# Antibody Fv interface with a DUF1805 domain-containing protein

Target, a DUF1805 domain-containing protein from Massilicoli timonensis: MKTMQLHGEYFIAVTIRLPHNEIRLITCTHGILCTAQFSVSFTQEHRSQCVMAIVEQGDSFEELLESQIISCTAAAAAKGITVGMSGEEALFGMFS

Starting Fv: VH: EVQLQQSGTVLARPGASVKMSCEASGYTLTYNFIHWLKKRPGQGLEWIGTIVLRNGGTSYNQRFKGKAKLTAVTSTSTAYMELSSLTNEDSAVYYCTRPRVTKGSAYTLAYWGQGTTLTVSS VL: DIQMTQTTSSLSASLGDRVTISCRASQDVRNRVTWYQQKPDGTVKLLIYYTSKLDSGVPSRFSGSGSGTDYSLTISNLEQEDVANYFCQQKSGGTFTFGGGTKLEIK

Folding the sequences together gives this model.
């Protein structure tokens, strides 16, 4: 895990190394920016309670931030996060 | 290479509904974004909304909610836009676009369809 | 919504000239400004993204600059093929907004 600073705010950048894959996400106390592949590891109950914004791929943290949101949880939508936002915009939207 | 083929010119009467299409071909990602734009003479482009082809997720410009409905058929890689309750103000050229799959894709419109002209006349 | 304004709707210049097209945002758009070229046949080409980065295959005589609310596209050594409409675009919060365009003519 590594601390990441974006525009004066702090996030945690996480890489999970698996035998055939690497999974990247960016988290804070307010929610999670992750990939579609990672999002399936949450139960439907946990996803319903979590502020989560989802992109297709995250082969780097830059890709997570610069990709468009393909979906988000209801809790994220309640904060104004929507399809088509960048990952960066969605992360900052979690603070609202 | 990615190409976007839009349906042909539409003539319609006030109050009608029309549905136009945008078929994506060439290399595609599993989650394709299609953005729809409106162009009237003498005005800048307006963003209507966005659809994710694979899951049908949508986001609309508030000004077009109730006017435009975006749908998609994943198996044919085709996005559709239905415009309802047509008025003269709906007469325009409508474009579908999509981003490039590279860095900065969230902010750009790299591929454009040829446009569909809609004329609404009484 | 954030308005993007191009106050110059048309511009005439000579071959070999250097021209600058301006675009102003109604509020800070964090350098997320994109420039497009629309040729007379209606085709649209992405030129510049992130204010100053050239898209692949775009001639180096095109350049972009700006920050905050003020952005510009510069075309150096103007060529006949540059006759087109040029417009800016920003995106924030999932919403695209566009400048009204500047038509470039060769006199």
């Amino acid at each position: 895990m590594k601390t990441m600073q974006l525009h004066g705010e702090y996030f945690i950048a996480v890489t999970i190394r698996l035998p055939h894959n690497e999974i990247r996400l960016i988290t804070c106390t307010h929610g999670i920016l992750c990939t579609a592949q990672f999002s399936v590891s949450f139960t439907q109950e946990h996803r319903s309670q979590c502020v989560m914004a989802i992109v297709e791929q995250g082969d780097s943290f830059e890709e997570l931030l610069e990709s468009q949101i393909i979906s988000c949880t209801a809790a994220a939508a309640a904060k104004g996060i929507t399809v088509g936002m960048s990952g960066e915009e969605a992360l900052f939207g979690m603070f609202s | 290479e990615v190409q976007l083929q839009q349906s042909g010119t539409v003539l319609a009467r006030p109050g009608a509904s029309v549905k136009m299409s945008c078929e994506a071909s060439g290399y595609t990602l599993t989650y394709n974004f299609i953005h729809w734009l409106k162009k009237r003479p003498g005005q800048g482009l307006e963003w209507i909304g966005t659809i994710v082809l694979r899951n049908g997720g949508t986001s609309y410009n508030q000004r077009f909610k109730g006017k435009a409905k975006l749908t998609a058929v994943t198996s044919t890689s085709t996005a559709y836009m239905e415009l309802s309750s047509l008025t003269n103000e709906d007469s325009a050229v409508y474009y579908c676009t999509r981003p490039r799959v590279t860095k900065g894709s969230a902010y750009t419109l790299a591929y454009w369809g040829q446009g569909t002209t809609l004329t609404v006349s009484s | 919504d954030i308005q993007m304004t191009q106050t110059t709707s048309s511009l005439s210049a000579s071959l070999g000239d250097r021209v600058t097209i301006s675009c102003r945002a109604s509020q800070d758009v964090r350098n997320r400004v994109t420039w497009y070229q629309q040729k007379p046949d209606g085709t649209v080409k992405l030129l510049i993204y992130y204010t100053s980065k050239l898209d692949s295959g775009v001639p180096s005589r095109f350049s972009g600059s700006g920050s905050g609310t003020d952005y510009s596209l510069t075309i150096s050594n103007l060529e006949q093929e540059d006759v087109a409409n040029y417009f800016c675009q920003q995106k924030s919060g999932g919403t695209f907004t566009f400048g009204g365009g500047t038509k470039l003519e060769i006199k």

The Fv faces a strand and neighbouring loops of the target. Ile70 and Val83 offer hydrophobic surface, Gln68 and Ser86 offer polar side chains, and Glu56, Glu66, Glu88 and Glu89 supply negative charge. Binder residues are labelled HC (heavy chain) or LC (light chain), and unlabelled residues belong to the target. Numbering is sequential along each chain.

At the start, HC Tyr31 and HC Phe33 rest against Ile70, whose backbone hydrogen-bonds to HC Asn55. HC Ala106 and HC Tyr107 cover Ser86, LC Lys91 bonds to Gln68 and the Gly84 backbone, and LC Arg30 and LC Arg32 pair with Glu88. All structures and binding effects here are computed, not measured.

## CDR-H3 and the light-chain contacts

Introducing HC T50I+A106N leaves predicted affinity about the same. The Fv adopts a different pose, in which HC Ile50 in CDR-H2 reaches His7. HC Asn106 keeps neither the alanine's backbone hydrogen bond to Glu66 nor its packing against Gln68 and Ser86, so gains and losses may cancel. The starting design remains the baseline.

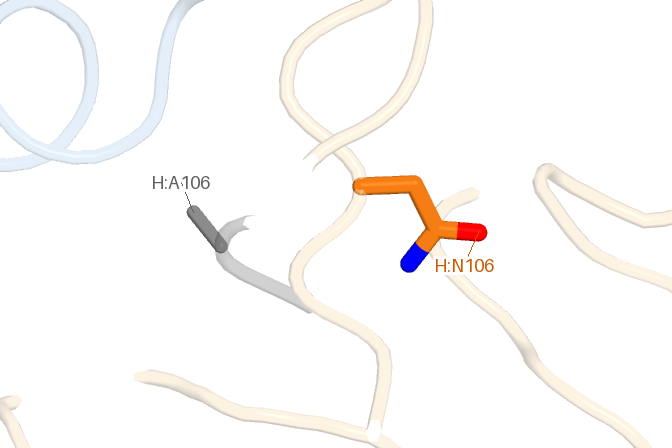
HC A106N with the old binder laid onto the new pose, the old side chain gray and the new one orange; target residues, blue elsewhere, are too distant to be drawn. Only one of the repeated predictions is pictured each time, with dashes for its possible hydrogen bonds; only those that persist from model to model count as bonds in the text.

In silico, HC P99R+S105P + LC G94Y should lower affinity. The original residues only graze the target. In an altered pose, HC Arg99 pairs with Glu89, bonds to the Gly84 backbone and lies against Ser86, while LC Tyr94 meets His7 and HC Pro105 stays marginal. The new contacts may not repay the cost of reshaping CDR-H3.

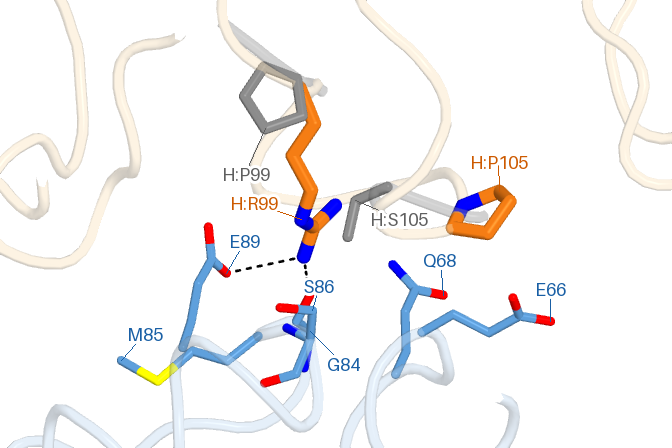
HC P99R+S105P near Glu66, Gly84, Ser86 and Glu89, with the old binder laid onto the new pose.

Checked in silico, HC Y107F looks like a wash. Removing the hydroxyl ends a hydrogen bond to Ser86, and LC Tyr50 no longer leans on Glu66. The ring still covers Ser86, suggesting that the hydroxyl adds little in this pose.

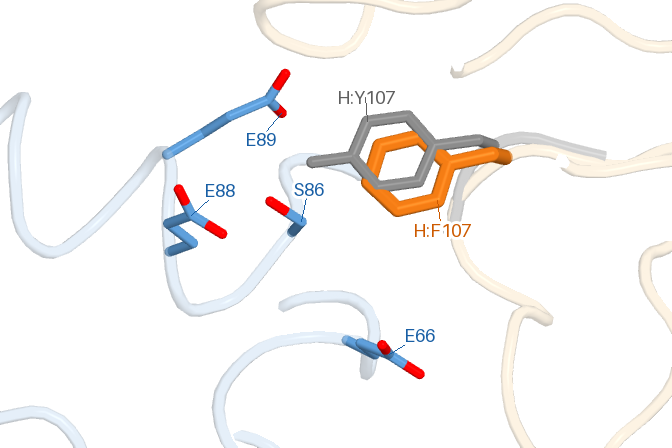
HC Y107F beside Glu66, Ser86, Glu88 and Glu89.

Given LC R30K, the variant is expected to bind about as well as the baseline. The CDR-L1 arginine forms salt bridges with Glu88 and Glu89, whereas the lysine finds no lasting partner, and LC Tyr50 again loses its packing against Glu66. Exposed salt bridges often contribute little, which may apply here.

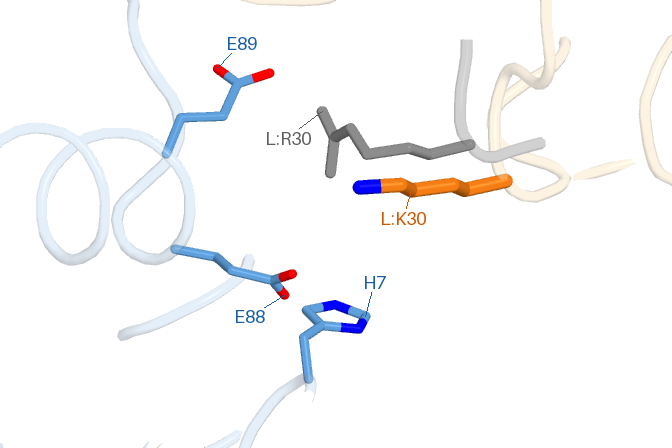
LC R30K with His7, Glu88 and Glu89.

Introducing LC G94P raises predicted affinity, and this variant becomes the baseline. Where glycine only skims the surface, the CDR-L3 proline sits against Thr82, Gly84 and Met85. HC Ser59 trades packing on Val83 for a bond to its backbone, HC Tyr31 gains a backbone bond to Glu56, and LC Lys91 loses its bond to Gln68. Proline probably helps by adding nonpolar surface while stiffening the loop.

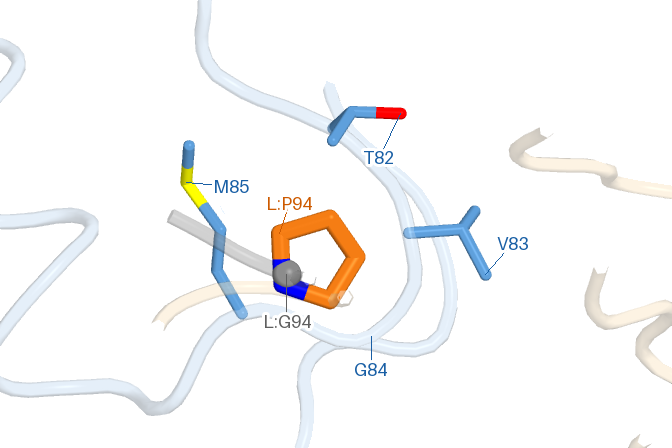
LC G94P beside Thr82, Val83, Gly84 and Met85.

In silico, HC A106E should lower affinity sharply. The alanine lies against Gln68, but with glutamate the Fv cannot be placed reliably. A larger, negatively charged side chain close to Glu66 is a plausible cause.

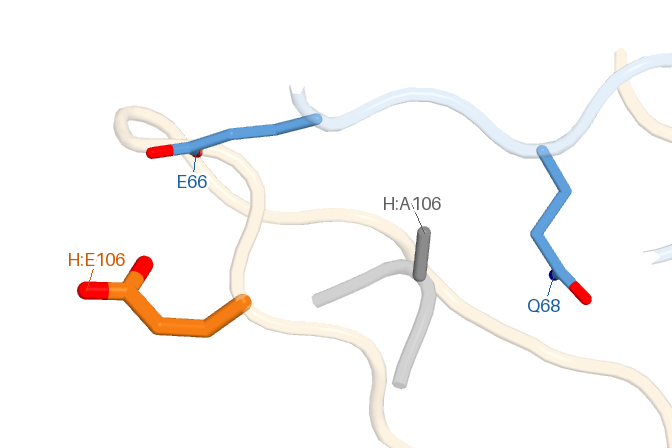
HC A106E laid onto the baseline pose, near Glu66 and Gln68.

## Around Ile70 and the Thr82 to Ser86 loop

Checked in silico, HC V52I+T58P looks like a major downgrade. In the baseline, these CDR-H2 residues lightly touch the patch formed by Ile70, Thr82 and Val83. The variant has no dependable pose. Proline removes a backbone hydrogen-bond donor and may distort CDR-H2, though its effect cannot be separated from the isoleucine's.

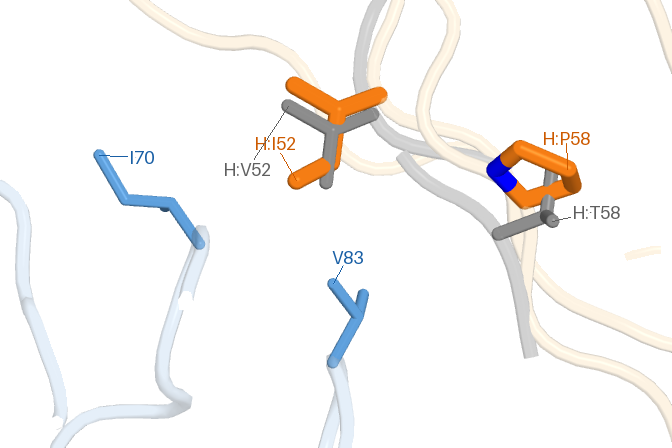
HC V52I+T58P laid onto the baseline pose, near Ile70 and Val83.

Given HC Y31R + LC S92R+P94T, the variant is expected to fall far short of the baseline. HC Arg31 still meets Glu56 but loses the backbone bond to it and the tyrosine's contact with Ile70. LC Thr94 retains only Met85, and LC Arg92 hardly reaches Glu89. Salt bridges appear from HC Arg54 to Glu56 and from LC Lys53 to Glu62, yet they apparently cannot replace close packing.

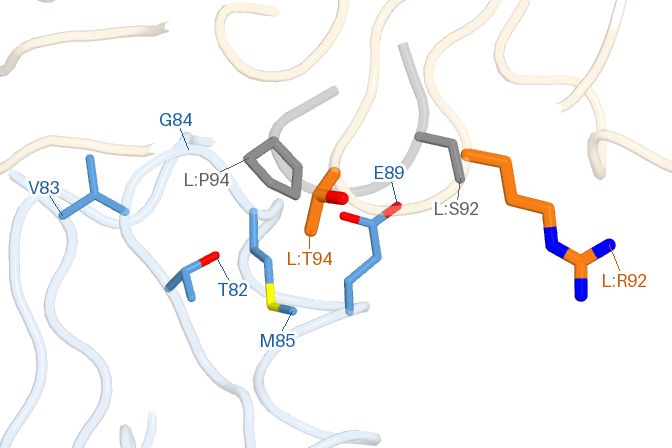
LC S92R+P94T with Thr82, Gly84, Met85 and Glu89.

Introducing HC N55W + LC K91T greatly lowers predicted affinity. Both original side chains hydrogen-bond to the target backbone, at Ile70 and Gly84 respectively, and no convincing pose emerges without them. Tryptophan may be too bulky for the first role and threonine too short for the second.

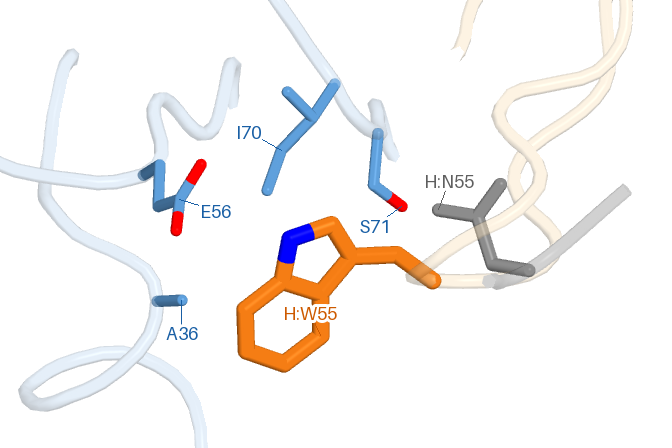
HC N55W with Ala36, Glu56, Ile70 and Ser71.

In silico, HC S59T+P99F+Y107R should weaken binding severely. In the baseline, HC Ser59 bonds to the Val83 backbone, HC Pro99 brushes Gln68 and HC Tyr107 covers Ser86. The variant's placement is too uncertain to assign contacts. Crowding or a changed CDR-H3 shape is possible, but no single mutation can be blamed.

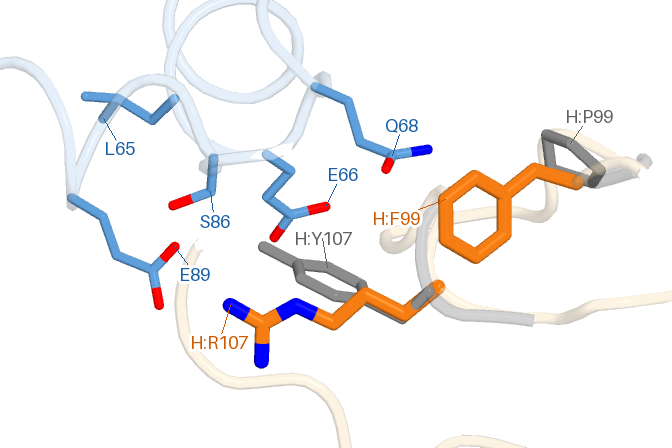
HC P99F+Y107R laid onto the baseline pose, near Glu66, Gln68 and Ser86.

Checked in silico, HC G57L looks about even with the baseline and is not kept. Glycine scarcely reaches Val83, while leucine lies across both Ser71 and Val83, and HC Ala106 picks up Ser67. The contacts do not explain why this added packing brings no gain.

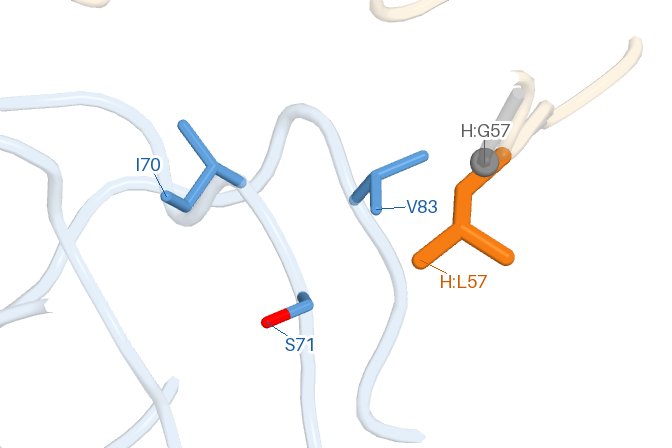
HC G57L beside Ile70, Ser71 and Val83.

Given HC H35T+V52L, the variant is expected to bind less well than the baseline. HC Leu52 meets Ile70 more fully than valine does, and HC Thr35 loses the histidine's faint contact with Gln68. Meanwhile, the bond from HC Asn55 to Ile70 disappears, as do the HC Tyr31 backbone bond to Glu56 and the HC Phe33 contact with Ile69. The pair seems to gain local packing at its neighbours' expense.

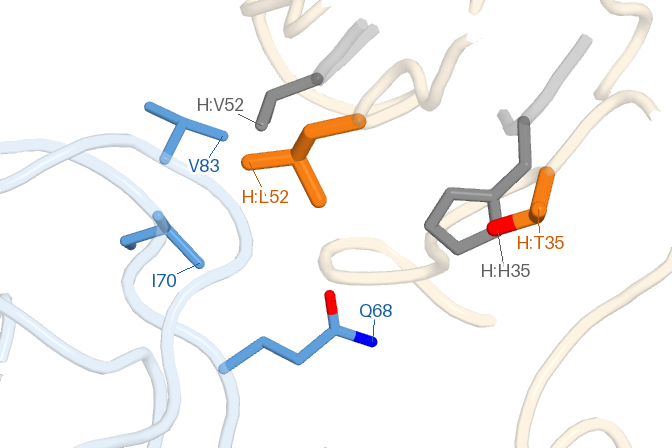
HC H35T+V52L with Gln68, Ile70 and Val83.

## The heavy-chain loops and the Glu56 to Ser71 stretch

Introducing HC L29F+T30Q+Y107Q lowers predicted affinity. HC Phe29 stays peripheral, HC Gln30 gains a bond to Gln57, and HC Gln107 exchanges the ring's contact with Ser86 for a bond to the Glu66 backbone. HC Arg54 pairs with Glu56, but HC Tyr31 loses both its backbone bond there and its packing against Ile70. Those losses may outweigh the new polar contacts.

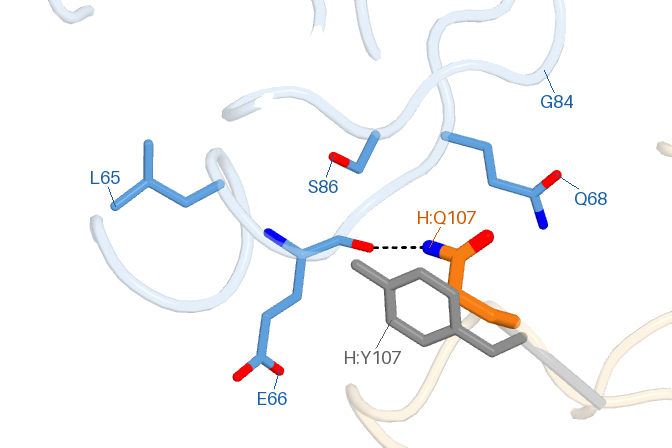
HC Y107Q with Glu66, Gln68 and Ser86.

In silico, HC Y31S + LC K91G should reduce affinity steeply. The mutations remove the ring that covers Glu56 and Ile70 and the amine that reaches the Gly84 backbone, leaving no trustworthy pose. Either loss could be responsible.

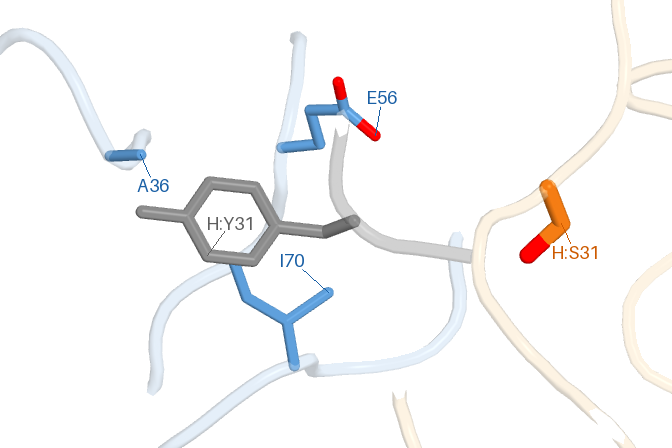
HC Y31S laid onto the baseline pose, near Ala36, Glu56 and Ile70.

Checked in silico, HC K103N looks like a downgrade. Neither side chain holds a steady contact, and the only gain is HC Ala106 touching Ser67, so direct contacts do not account for the result. Positive charge in this part of CDR-H3 may provide longer-range attraction to acidic residues such as Glu63.

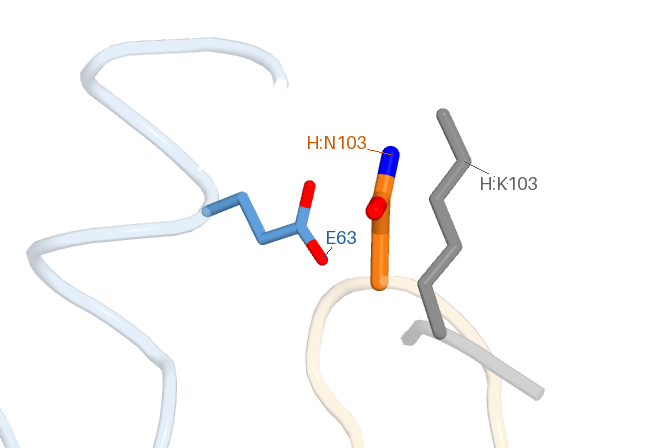
HC K103N with Glu63.

Given HC F33L+K103R+S105G, the variant is expected to surpass the baseline in binding, and it takes over that role. HC Leu33 keeps Gln68 but gives up the phenylalanine's contacts with Ile69 and Ile70. HC Arg103 gains a backbone bond to Glu66, and HC Gly105 comes just within reach of Glu66 and Gln68. New packing joins HC Val52 to Val83, HC Pro99 to Gln68 and HC Thr102 to Glu63. The smaller residues may let the loops settle closer, but the credit belongs to the set.

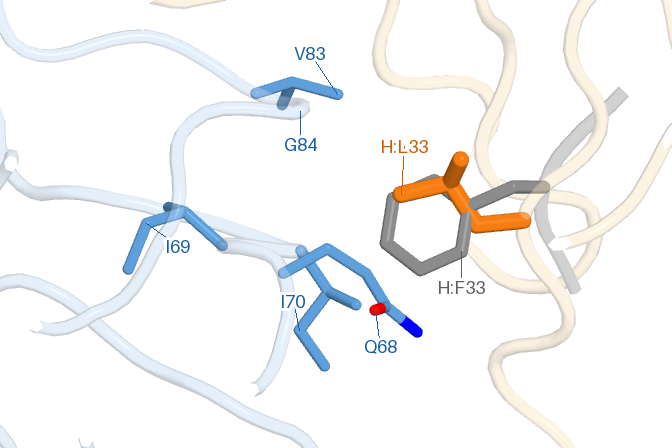
HC F33L with Gln68, Ile69, Ile70 and Val83.

Introducing HC G57L+V101S raises predicted affinity, and both mutations are kept. HC Leu57 again spans Ser71 and Val83, now with HC Thr58 and HC Ser59 engaging Thr82. HC Ser101 grazes Gln68, whereas the valine grazes Glu63, Glu66 and Ser67. HC Thr102 leaves Glu63 to bond with Glu56, while HC Pro99 loses its Gln68 packing and HC Arg103 its Glu66 bond. Since HC G57L alone is neutral on the earlier baseline, the gain may come from the serine or from how the mutations work together in this background.

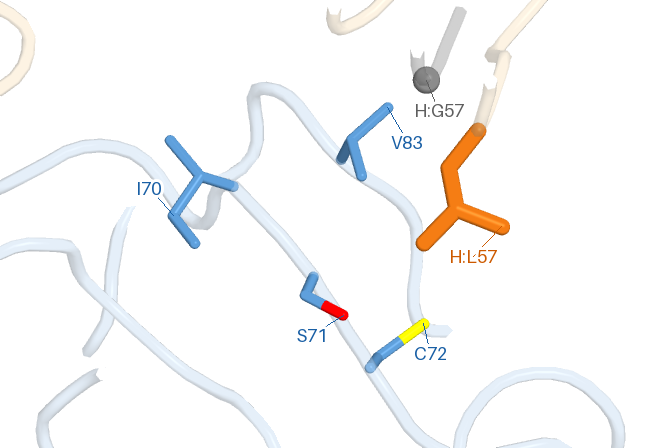
HC G57L with Ile70, Ser71, Cys72 and Val83.

## The whole interface

The best design carries HC F33L+G57L+V101S+K103R+S105G + LC G94P. It is predicted to bind far better than the starting Fv, and its interface is modelled with confidence.

Final Fv: VH: EVQLQQSGTVLARPGASVKMSCEASGYTLTYNLIHWLKKRPGQGLEWIGTIVLRNGLTSYNQRFKGKAKLTAVTSTSTAYMELSSLTNEDSAVYYCTRPRSTRGGAYTLAYWGQGTTLTVSS VL: DIQMTQTTSSLSASLGDRVTISCRASQDVRNRVTWYQQKPDGTVKLLIYYTSKLDSGVPSRFSGSGSGTDYSLTISNLEQEDVANYFCQQKSGPTFTFGGGTKLEIK

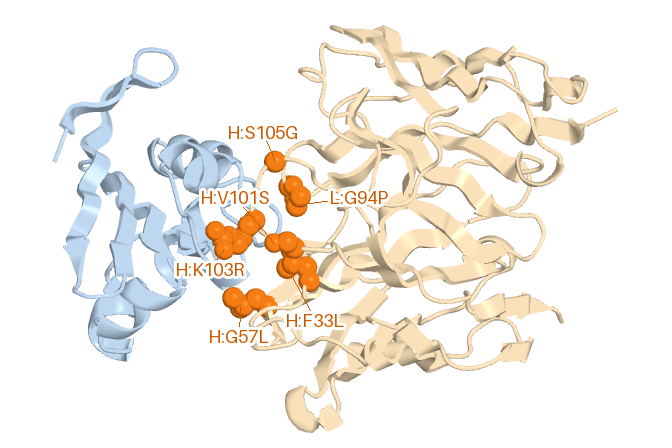
The whole final complex, with the target pale blue, the binder pale orange and side chains that differ from the start as orange spheres.

The predictions favor hydrophobic cover over Ile70 and Val83, supplied by aromatic HC Tyr31 and aliphatic HC Leu33, HC Val52 and HC Leu57. They also favor compact, rigid LC Pro94 against Thr82, Gly84 and Met85, the only gain traced to a single mutation. Around this packing, polar HC Asn55, HC Ser59 and LC Lys91 hydrogen-bond to the target backbone. Variants replacing them fare much worse, although each carries other mutations too.

In CDR-H3, the predictions favor small residues at HC positions 101, 105 and 106 and a positive charge at HC position 103, where the final arginine pairs with Asp59 and Glu63. HC Thr102 bonds to Glu56 and the Gln68 backbone. An aromatic ring appears to suit HC position 107, which ends up against Glu66 and Gln68.

They argue against an acidic residue at HC position 106, and against combinations that put proline at HC position 58, add bulk at HC positions 55 or 99, or trade the packing of HC Tyr31 and LC Pro94 for extra salt bridges.